# An antibody Fv on the helical face of a tetratricopeptide repeat protein

The surface this antibody covers is mostly helical, a mix of charged, polar and hydrophobic side chains with a short proline-containing loop between them. It belongs to the target, a tetratricopeptide repeat-containing protein from Gammaproteobacteria. All structures and outcomes here are computed predictions, and none has been tested by experiment.

Target sequence: MIWDKKLNAVVLGLLLLSGCALGPERAAAPDETATATGESEVLLQEAFAEAVVLMENGDTDEARRRFEQMALQHPQRTGPLVNLGVLAFQTGETELAQARFKEVLALNPEHPVALNHLGVIARNAGDFPTAEQRYREALAANPEYLPALLNLAFLLDIYLGEPGQALPLYEQYKALATEPDPKLEDWIFDAKNRI

Starting heavy and light chains: VH: QVKLVESGGGVVQPGRSLRLSCEASGFTFNDDEMHWVRQAPGKGLEWVAVIGFDGSDKYYADSVKGRFTISRDNSKNTVFMQMDSLRAEDTAVYYCHRLGYEYDQLLSYWGQGTLVTVSS VL: DIQMTQSPSTLSASVGDRVTITCRASQFIAINLAWYQQKPGKAPKLLIYKASSLASGVPSRFSGSGSETHFTLTISSLQPDDVATYYCQELFNQANTFGQGTKVEIK

Folding the sequences together gives this model.
């Protein structure tokens, strides 16, 4: 069955943008680099912020290079890894994206951005049970994580034929979003008519 | 063109000290971690130490911890390794190694190596 | 520190053979693995990084695969110029540990 790539591209683009702004997080795993100073952390945060600006401005090749260098030098920080996963996903390098998001989960098992993207990857592969699990794990980690709310609502409504379960998630997204998708009211209306 | 040149190797008795230097050129030295890697005659590669770009993050292999000290002087584009309490098992060729991205490629640069022989 | 175990320690094959070298990490390292080739008297040369990315100037007969803890380097058709010792290196921890090496010889 040939998917509507236009619909997937729009949903994917909307639901991925919030992940690009994540700062360099320290991993939950033990870090015995006790000699690191506040100066080293400040420099990492500045490098990360510059790479995020490059990514937001569309300089994705240079942003990738800088995130790759940060990941090489700070292999247990999740921020660079998350953004590398997002960049790989946006360029269709799905296996690399999956590897990067799994690396993030090895460092922080409750990372909502990584969980949400693995959910999207599973959904695109037709593994809807895995997609649902990943979105629900993302929401367990952050109940107000808008991308996972919307992704789970879409999965239930469109892919699983459960609009009754999707409707509360659309309403929760509506209540939390400051700039909701202009089509949100149409999605709610259509879900109600499908019940 | 990236170039790494090690110096300071030689023959010393056990318990003595040596200081190795690695002078770098052809890249932005103060943006990269620098490593020391050694290879005993006829043996494999052994990672020894790394220093972060600003000199604050230092890590050592267990075999040298407490005896070796890595440092850098970014104004001279030079990495140093002070080797104290040298032992026969420290006999090796010591390489300076830089690993970093240029554009979309990971590039690996090695010096020619400097031989340290610890012999009574 | 992460332990990196290569196998075999020595491999002898004929020109044109497919050669496979494995590397196992003592813990999860994702795709943070590099492969090096070293010829006698020379510094190592990077072949593969990120487990499967071919380094610049490396012949396409070299390939890498694997993730997490199990990795392979493959030479699709062994050439005389490929006689060397091969090392894996983890790039996940700050220590960046090497495997013990695999010496490849021509029969």
């Amino acid at each position: 069955m040939i998917w509507d790539k236009k619909l997937n591209a729009v949903v994917l683009g909307l639901l991925l943008l919030s992940g690009c702004a994540l700062g360099p997080e320290r991993a939950a795993a033990p870090d015995e680099t006790a000699t690191a100073t506040g100066e080293s952390e400040v420099l990492l945060q500045e490098a990360f912020a510059e790479a995020v600006v490059l990514m937001e401005n569309g300089d994705t090749d240079e942003a990738r290079r800088r995130f790759e260098q940060m990941a090489l030098q700070h292999p247990q920080r999740t921020g660079p890894l998350v953004n590398l996963g997002v960049l790989a996903f946006q360029t269709g390098e799905t296996e690399l994206a999956q590897a990067r998001f799994k690396e993030v989960l090895a460092l922080n098992p409750e990372h909502p951005v990584a969980l949400n993207h693995l959910g999207v990857i599973a959904r695109n592969a037709g593994d809807f049970p895995t997609a649902e699990q990943r979105y629900r794990e993302a929401l367990a980690a952050n109940p107000e994580y808008l991308p996972a709310l919307l992704n789970l609502a879409f999965l239930l409504d469109i892919y699983l034929g459960e609009p009754g379960q999707a409707l509360p998630l659309y309403e929760q997204y509506k209540a939390l979003a400051t700039e909701p998708d202009p089509k949100l009211e149409d999605w709610i209306f259509d879900a109600k008519n499908r019940i | 063109q990236v170039k790494l040149v090690e110096s300071g190797g030689g023959v010393v008795q056990p318990g003595r000290s040596l200081r190795l230097s690695c002078e770098a050129s052809g890249f932005t030295f103060n943006d990269d971690e620098m490593h020391w890697v050694r290879q005993a005659p006829g043996k494999g590669l052994e990672w020894v130490a790394v220093i972060g770009f600003d000199g604050s993050d230092k890590y050592y292999a267990d075999s040298v911890k407490g005896r070796f000290t890595i440092s850098r002087d970014n104004s001279k584009n030079t990495v140093f390794m002070q080797m104290d309490s040298l032992r026969a098992e420290d006999t090796a060729v010591y390489y300076c190694h830089r690993l970093g991205y240029e554009y979309d490629q990971l590039l690996s640069y090695w010096g020619q190596g400097t031989l340290v022989t610890v012999s009574s | 520190d992460i332990q990196m175990t290569q196998s075999p320690s020595t491999l002898s094959a004929s020109v044109g053979d497919r050669v496979t070298i494995t590397c196992r990490a003592s813990q999860f390292i994702a795709i943070n693995l590099a492969w090096y080739q070293q010829k006698p008297g020379k510094a190592p040369k990077l072949l593969i990084y990120k487990a499967s990315s071919l380094a610049s100037g490396v012949p396409s007969r070299f390939s890498g695969s694997g993730s997490e803890t199990h990795f392979t380097l493959t030479i699709s058709s062994l050439q005389p110029d490929d006689v060397a010792t091969y090392y894996c290196q983890e790039l996940f921890n700050q220590a960046n540990t090497f495997g013990q090496g695999t010496k490849v010889e021509i029969k």

Numbering runs sequentially along each chain, and binder residues are labelled heavy or light. Each mutant is built on, and compared with, the template, meaning the best design so far. The template changes only where stated.

## CDR-H2 and the third loops

Suppose mutant 1 carries heavy p.Asp57Ala. Would it be predicted to bind more poorly?

Result: Yes, far more poorly. Heavy Asp57 hydrogen-bonds to target Ser40, and with alanine the antibody has no reliable placement on the target. A methyl group cannot accept that bond, which suggests the contact helps secure this end of the site.

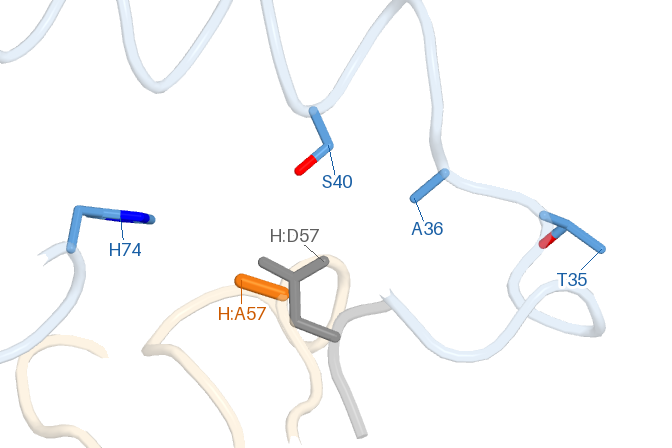
Heavy p.Asp57Ala near target Thr35, Ser40 and His74, with the old side chain gray, the new one orange and target residues blue. Only one of the repeated predictions is pictured each time, with dashes for its possible hydrogen bonds; only those that persist from model to model count as bonds in the text.

In mutant 2, is light p.Phe92Arg with light p.Ala95Gln a neutral change for predicted binding?

Result: No, it is highly beneficial, and this becomes the template. Light Phe92 only grazes the target, whereas arginine hydrogen-bonds to the backbone of target Pro75 and rests against target Leu107. Its long stem and polar tip plausibly suit this mixed patch. Light position 95 makes no lasting contact either way, while heavy Leu99 gains packing on target Leu72, and light Gln94 on target Pro75. Arginine is the likelier contributor, but neither edit is tested alone.

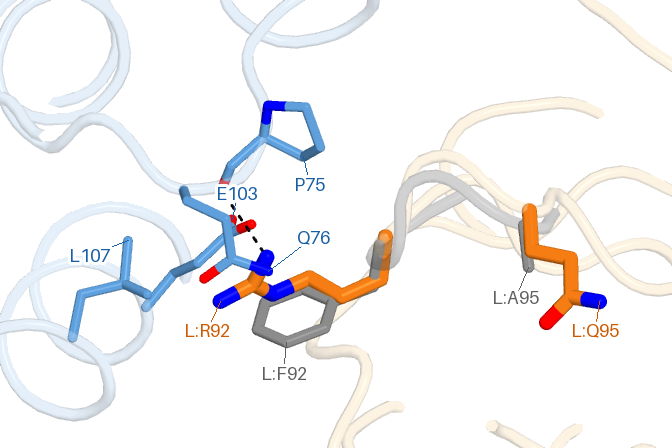
Light p.Phe92Arg and p.Ala95Gln, with target Pro75, Gln76, Glu103 and Leu107.

Does heavy p.Leu107Val, in mutant 3, hurt or help modelled binding?

Result: It helps, and is carried forward. Neither side chain at this CDR-H3 position keeps contact with the target. Light Arg92 gains packing on target Pro75, while heavy Leu99 leaves target Leu72 and light Asn93 loses a hydrogen bond to target Gln76. These exchanges do not clearly explain the gain, which may come from a change in loop shape.

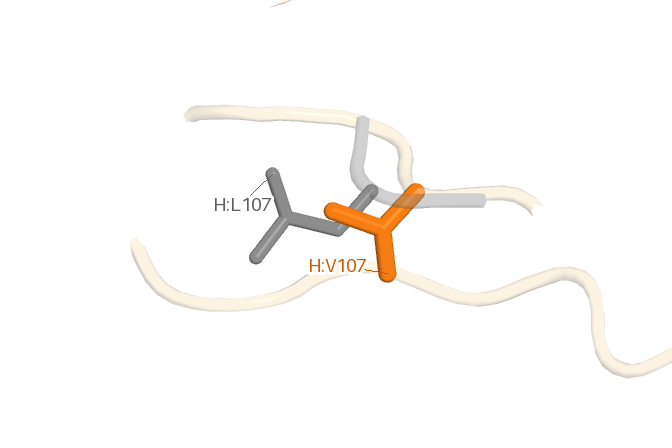
Heavy p.Leu107Val, with no target residue near enough to draw.

## The central helix and its neighbors

Might mutant 4, heavy p.Tyr101Ser, be expected to bind more poorly?

Result: Yes, much poorer binding is expected. Heavy Tyr101 lies against target Glu68 and Leu72, and its backbone hydrogen-bonds to target Gln69. With serine, no dependable complex emerges. Serine keeps a hydroxyl but lacks the ring's reach and breadth, so the lost packing is a likely cause.

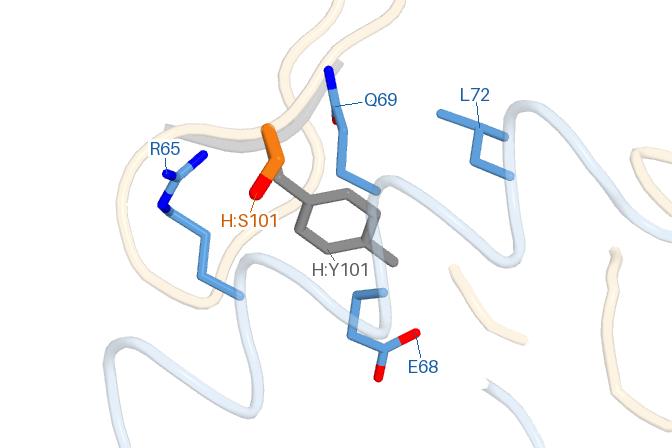
Heavy p.Tyr101Ser laid onto the template's pose, with target Arg65, Glu68, Gln69 and Leu72.

Evaluate mutant 5, with heavy p.Glu33Gln, light p.Ile31Asp and light p.Ser53Asn: is it predicted to be better, worse or equivalent?

Result: Better, and all three edits enter the template. Light Ile31 simply packs against target Arg100, but aspartate forms a salt bridge with it, at the price of sitting near the similarly charged target Glu103. Heavy position 33 stays against target Gln73, and light position 53 stays out of steady contact.

Elsewhere, heavy Ser56 gains a hydrogen bond to target Ser40, and heavy Tyr103 and Asp104 settle against target Arg65. The backbone bond from heavy Tyr101 disappears, as does packing by light Lys50 and Leu91. This comparison alone cannot divide the credit.

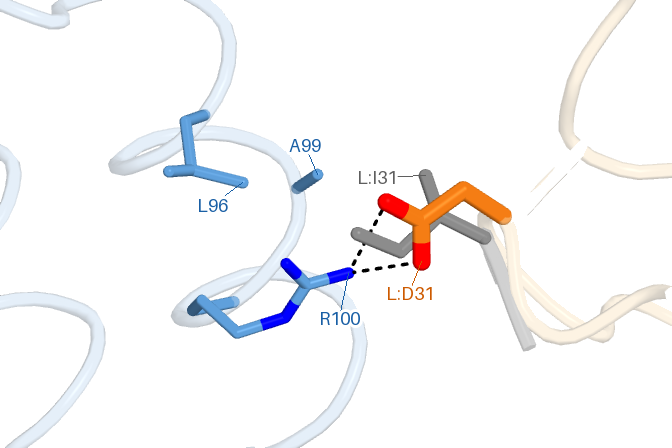
Light p.Ile31Asp beside target Leu96, Ala99 and Arg100.

Is mutant 6, combining heavy p.Tyr101Phe, light p.Arg92Phe and light p.Gln94Asp, a predicted upgrade?

Result: No, it is a steep downgrade, with no convincing binding position. In the template, light Arg92 both engages target Pro75 and forms a salt bridge with target Glu103, and phenylalanine can supply neither hydrogen bond nor charge. Light Gln94, which lies against target Pro75, becomes shorter and acidic, while heavy Tyr101 loses its hydroxyl. Any of these could contribute.

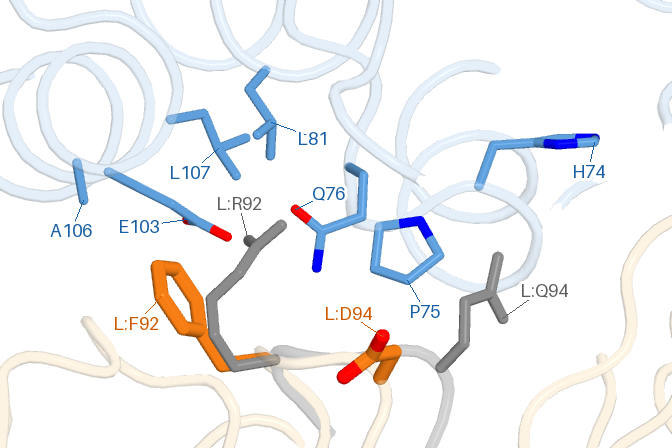
Light p.Arg92Phe and p.Gln94Asp, with target residues including Pro75, Gln76, Glu103 and Leu107.

Suppose heavy p.Gln33Glu is present, as in mutant 7. Would predicted binding suffer?

Result: Yes, it is poorer. Both side chains pack against target Gln73, but two other contacts vanish: the hydrogen bond from heavy Ser56 to target Ser40, and the salt bridge from light Glu68 to target Lys102. This reversal isolates one edit from mutant 5 and favors the neutral amide, perhaps because the neighboring heavy Asp31 and Asp32 already make the loop acidic.

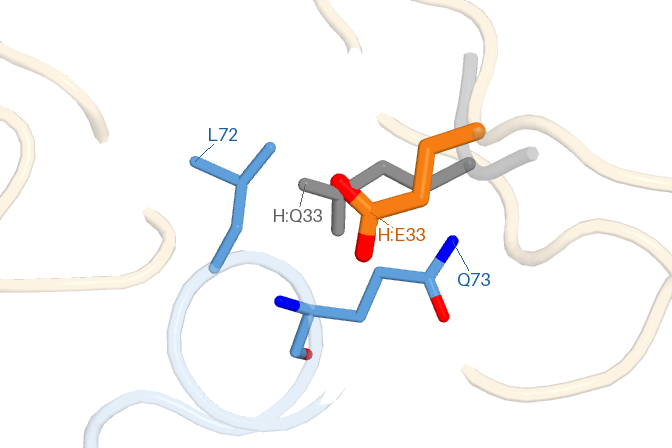
Heavy p.Gln33Glu beside target Leu72 and Gln73.

## The two flanks of the site

Is heavy p.Asp57Ser, in mutant 8, neutral for computed binding?

Result: No, it is severely detrimental. Aspartate bonds to target Ser40, whereas the serine version finds no trustworthy fit. Since alanine also fares badly, being small or polar seems insufficient here, and the carboxylate's reach or charge probably matters.

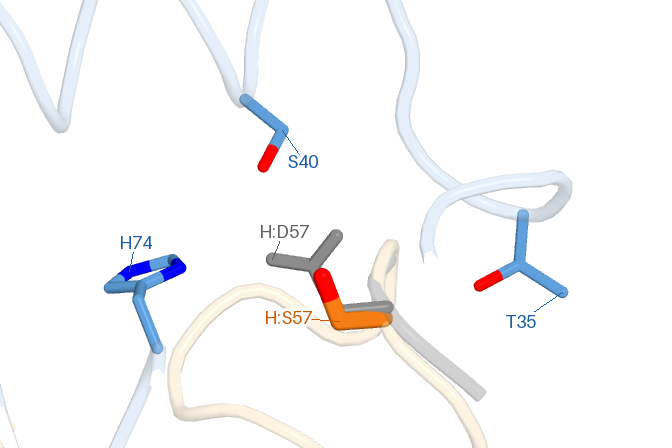
Heavy p.Asp57Ser with target Thr35, Ser40 and His74.

Does mutant 9, light p.Asn32His with light p.Lys50Trp, hurt or help predicted binding?

Result: It hurts. Histidine keeps the hydrogen bond that light Asn32 makes to target Glu103 and adds packing. Tryptophan removes the unfavorable closeness of light Lys50 to target Arg100, and lies against that arginine and target Glu68.

Across the interface, however, heavy Tyr101 trades target Leu72 for target Arg65 and Gln69. Heavy Tyr103 gains a backbone bond to target Arg65, but heavy Asp31 and Ser56 lose bonds to target Gln69 and Ser40, respectively. The added bulk may shift the heavy chain's seating enough to outweigh the local gains.

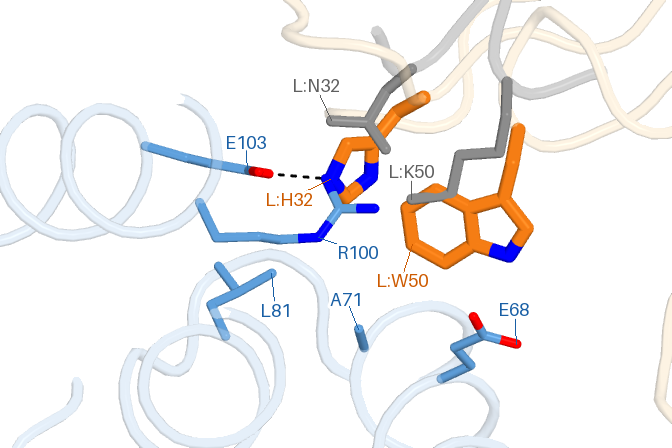
Light p.Lys50Trp and p.Asn32His, with target residues including Glu68, Arg100 and Glu103.

Might mutant 10, with heavy p.Asp31Thr, heavy p.Asp57Ser and light p.Phe28Trp, be expected to bind more poorly?

Result: Yes, far more poorly, and its placement is uncertain. In the template, heavy Asp31 bonds through the backbone to target Gln69 and Gln73, heavy Asp57 bonds to target Ser40, and light Phe28 covers target Lys102, Glu103 and Ala106. Heavy p.Asp57Ser is damaging by itself, so this outcome says little about the other two edits.

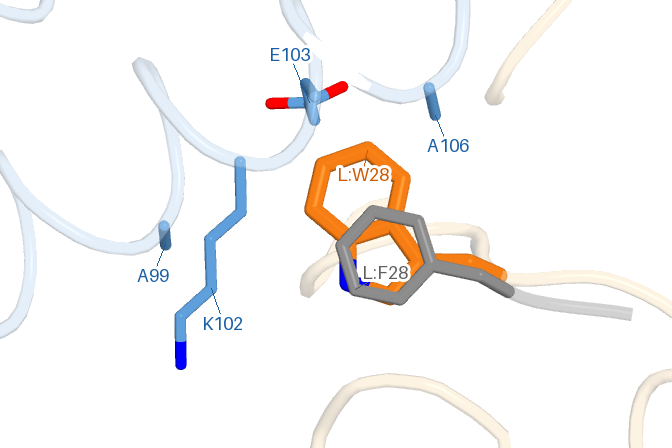
Light p.Phe28Trp laid onto the template's pose, with target Ala99, Lys102, Glu103 and Ala106.

Evaluate mutant 11, light p.Ala30Trp with light p.Asn32Asp: a better, worse or equivalent binder in the model?

Result: Much worse, with no credible docking. Light Ala30 fits against target Glu103, and light Asn32 hydrogen-bonds to it. Tryptophan may crowd that spot, while aspartate exchanges a hydrogen-bond donor for a negative charge facing the glutamate. The two effects are not separated.

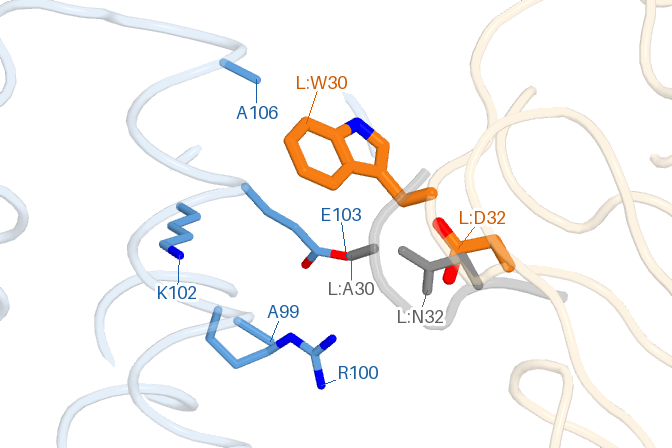
Light p.Ala30Trp and p.Asn32Asp, with target residues including Arg100, Lys102 and Glu103.

## From the proline loop to the surrounding helices

Is mutant 12, light p.Leu91Ile with light p.Arg92Ile, an upgrade in predicted binding?

Result: No, it is a large downgrade, and no stable arrangement is predicted. Light Leu91 only brushes target Pro75, whereas light Arg92 bonds to that proline's backbone and pairs with target Glu103. Isoleucine can do neither. As in mutant 6, losing arginine is a plausible cause, though again it is not the only change.

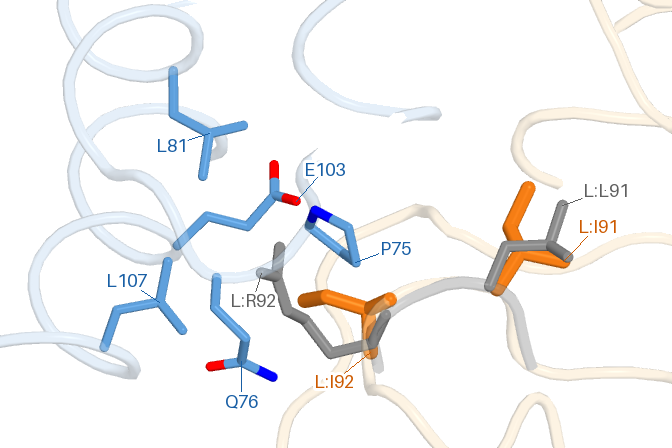
Light p.Arg92Ile and p.Leu91Ile, with target residues including Pro75, Gln76 and Glu103.

Suppose mutant 13 has heavy p.Gly100Asn and light p.Asn32Asp. Would modelled binding be poorer?

Result: Yes, greatly so, leaving the complex poorly defined. Heavy Gly100 just skims target Leu72, and adding a side chain could crowd it or strain the loop. Light position 32 again offers an acid where an amide had bonded to target Glu103. That shared edit makes charge repulsion a suspect here and in mutant 11, without proving it.

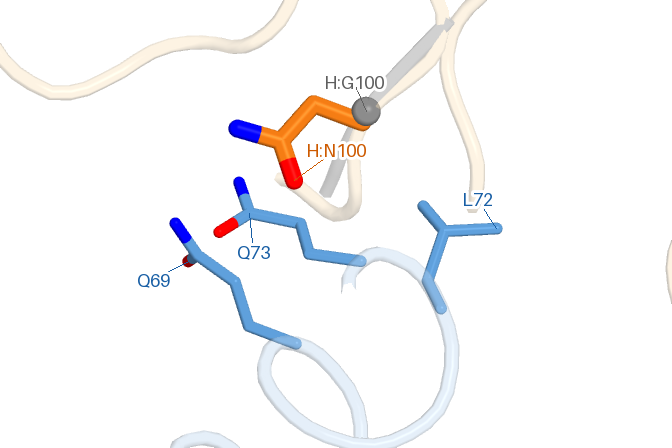
Heavy p.Gly100Asn laid onto the template's pose, with target Gln69, Leu72 and Gln73.

In mutant 14, are heavy p.Asp32Thr, p.Asp54Asn and p.Tyr101Arg together neutral for predicted binding?

Result: No, they are strongly detrimental, and the binding position is unresolved. Both aspartates have only glancing contacts, heavy Asp32 with target Gln69 and Gln73, and heavy Asp54 with target Glu39, Ser40 and Leu43. Losing the ring of heavy Tyr101 from target Glu68 and Leu72 is the more obvious liability, in line with mutant 4, but it is not isolated here.

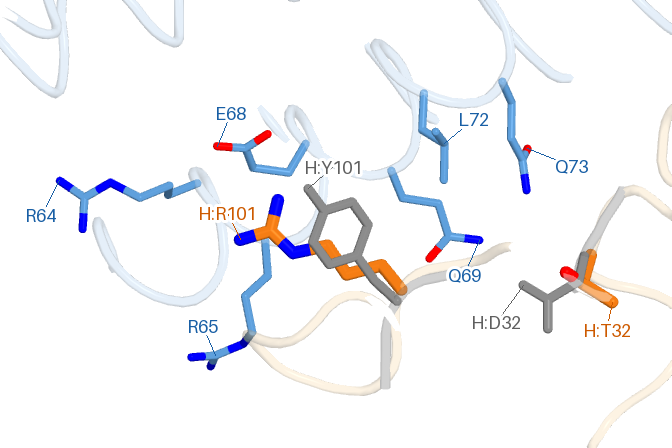
Heavy p.Tyr101Arg and p.Asp32Thr laid onto the template's pose, with target residues including Arg65, Glu68, Gln69 and Leu72.

Does light p.Phe28Trp alone, in mutant 15, hurt or help computed binding?

Result: It hurts badly. Tryptophan keeps phenylalanine's contacts with target Glu103 and Ala106 but loses target Lys102. Heavy Tyr103 and Asp104 come away from target Arg65, and hydrogen bonding to target Gln69 passes from heavy Asp31 to heavy Asp32 and Tyr101. The larger ring seems to unsettle the whole fit, so it may also have contributed in mutant 10.

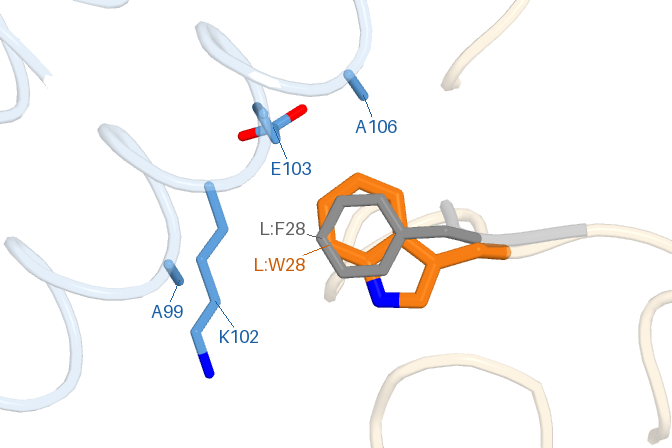
Light p.Phe28Trp with target Ala99, Lys102, Glu103 and Ala106.

Might mutant 16, with heavy p.Asp32Ser, p.Asp54Thr and p.Asp104Trp, be expected to bind more poorly?

Result: Yes, far poorer binding is expected, with no reliable orientation. Heavy Asp32 and Asp54 sit at the fringe of contact, while heavy Asp104 lies against target Arg65. Tryptophan there adds bulk and removes a complementary charge. With three acids gone at once, no single edit can be blamed.

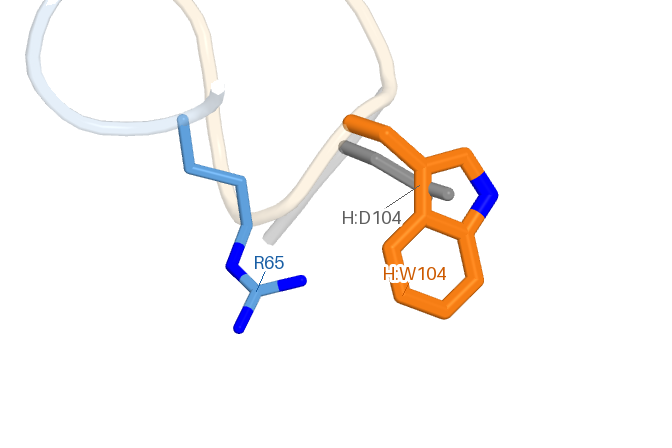
Heavy p.Asp104Trp laid onto the template's pose, beside target Arg65.

## The assembled interface

The best design is mutant 5, which has a confidently modelled interface and is predicted to bind far better than the start. It carries heavy p.Glu33Gln and p.Leu107Val, with light p.Ile31Asp, p.Ser53Asn, p.Phe92Arg and p.Ala95Gln.

Final sequences: VH: QVKLVESGGGVVQPGRSLRLSCEASGFTFNDDQMHWVRQAPGKGLEWVAVIGFDGSDKYYADSVKGRFTISRDNSKNTVFMQMDSLRAEDTAVYYCHRLGYEYDQLVSYWGQGTLVTVSS VL: DIQMTQSPSTLSASVGDRVTITCRASQFIADNLAWYQQKPGKAPKLLIYKASNLASGVPSRFSGSGSETHFTLTISSLQPDDVATYYCQELRNQQNTFGQGTKVEIK

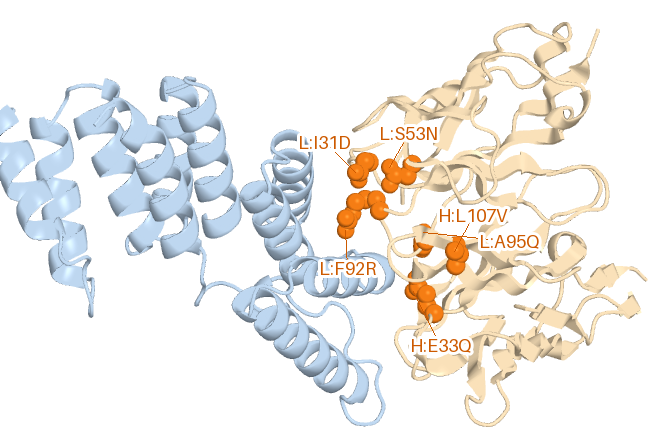
The whole final complex, with the target pale blue, the binder pale orange and side chains that differ from the start as orange spheres.

## What this target wants

Single edits give the clearest guidance. The predictions favor aspartate at heavy 57 for target Ser40, tyrosine at heavy 101 across target Glu68 and Leu72, and neutral glutamine at heavy 33 against target Gln73. They also favor phenylalanine at light 28 over target Lys102, Glu103 and Ala106, and valine rather than leucine at heavy 107, away from the contact surface.

Combined edits support, less firmly, arginine at light 92 to link target Pro75 and Glu103, and aspartate at light 31 to pair with target Arg100. They also point to a small residue at light 30 and a neutral hydrogen-bond donor at light 32, both facing target Glu103.

The predictions argue against trimming heavy Asp57 or Tyr101, putting a hydrophobic residue at light 92, or placing an acid at light 32. They also discourage extra bulk in the light chain's first two loops, where a larger ring can come with lost contacts across the interface.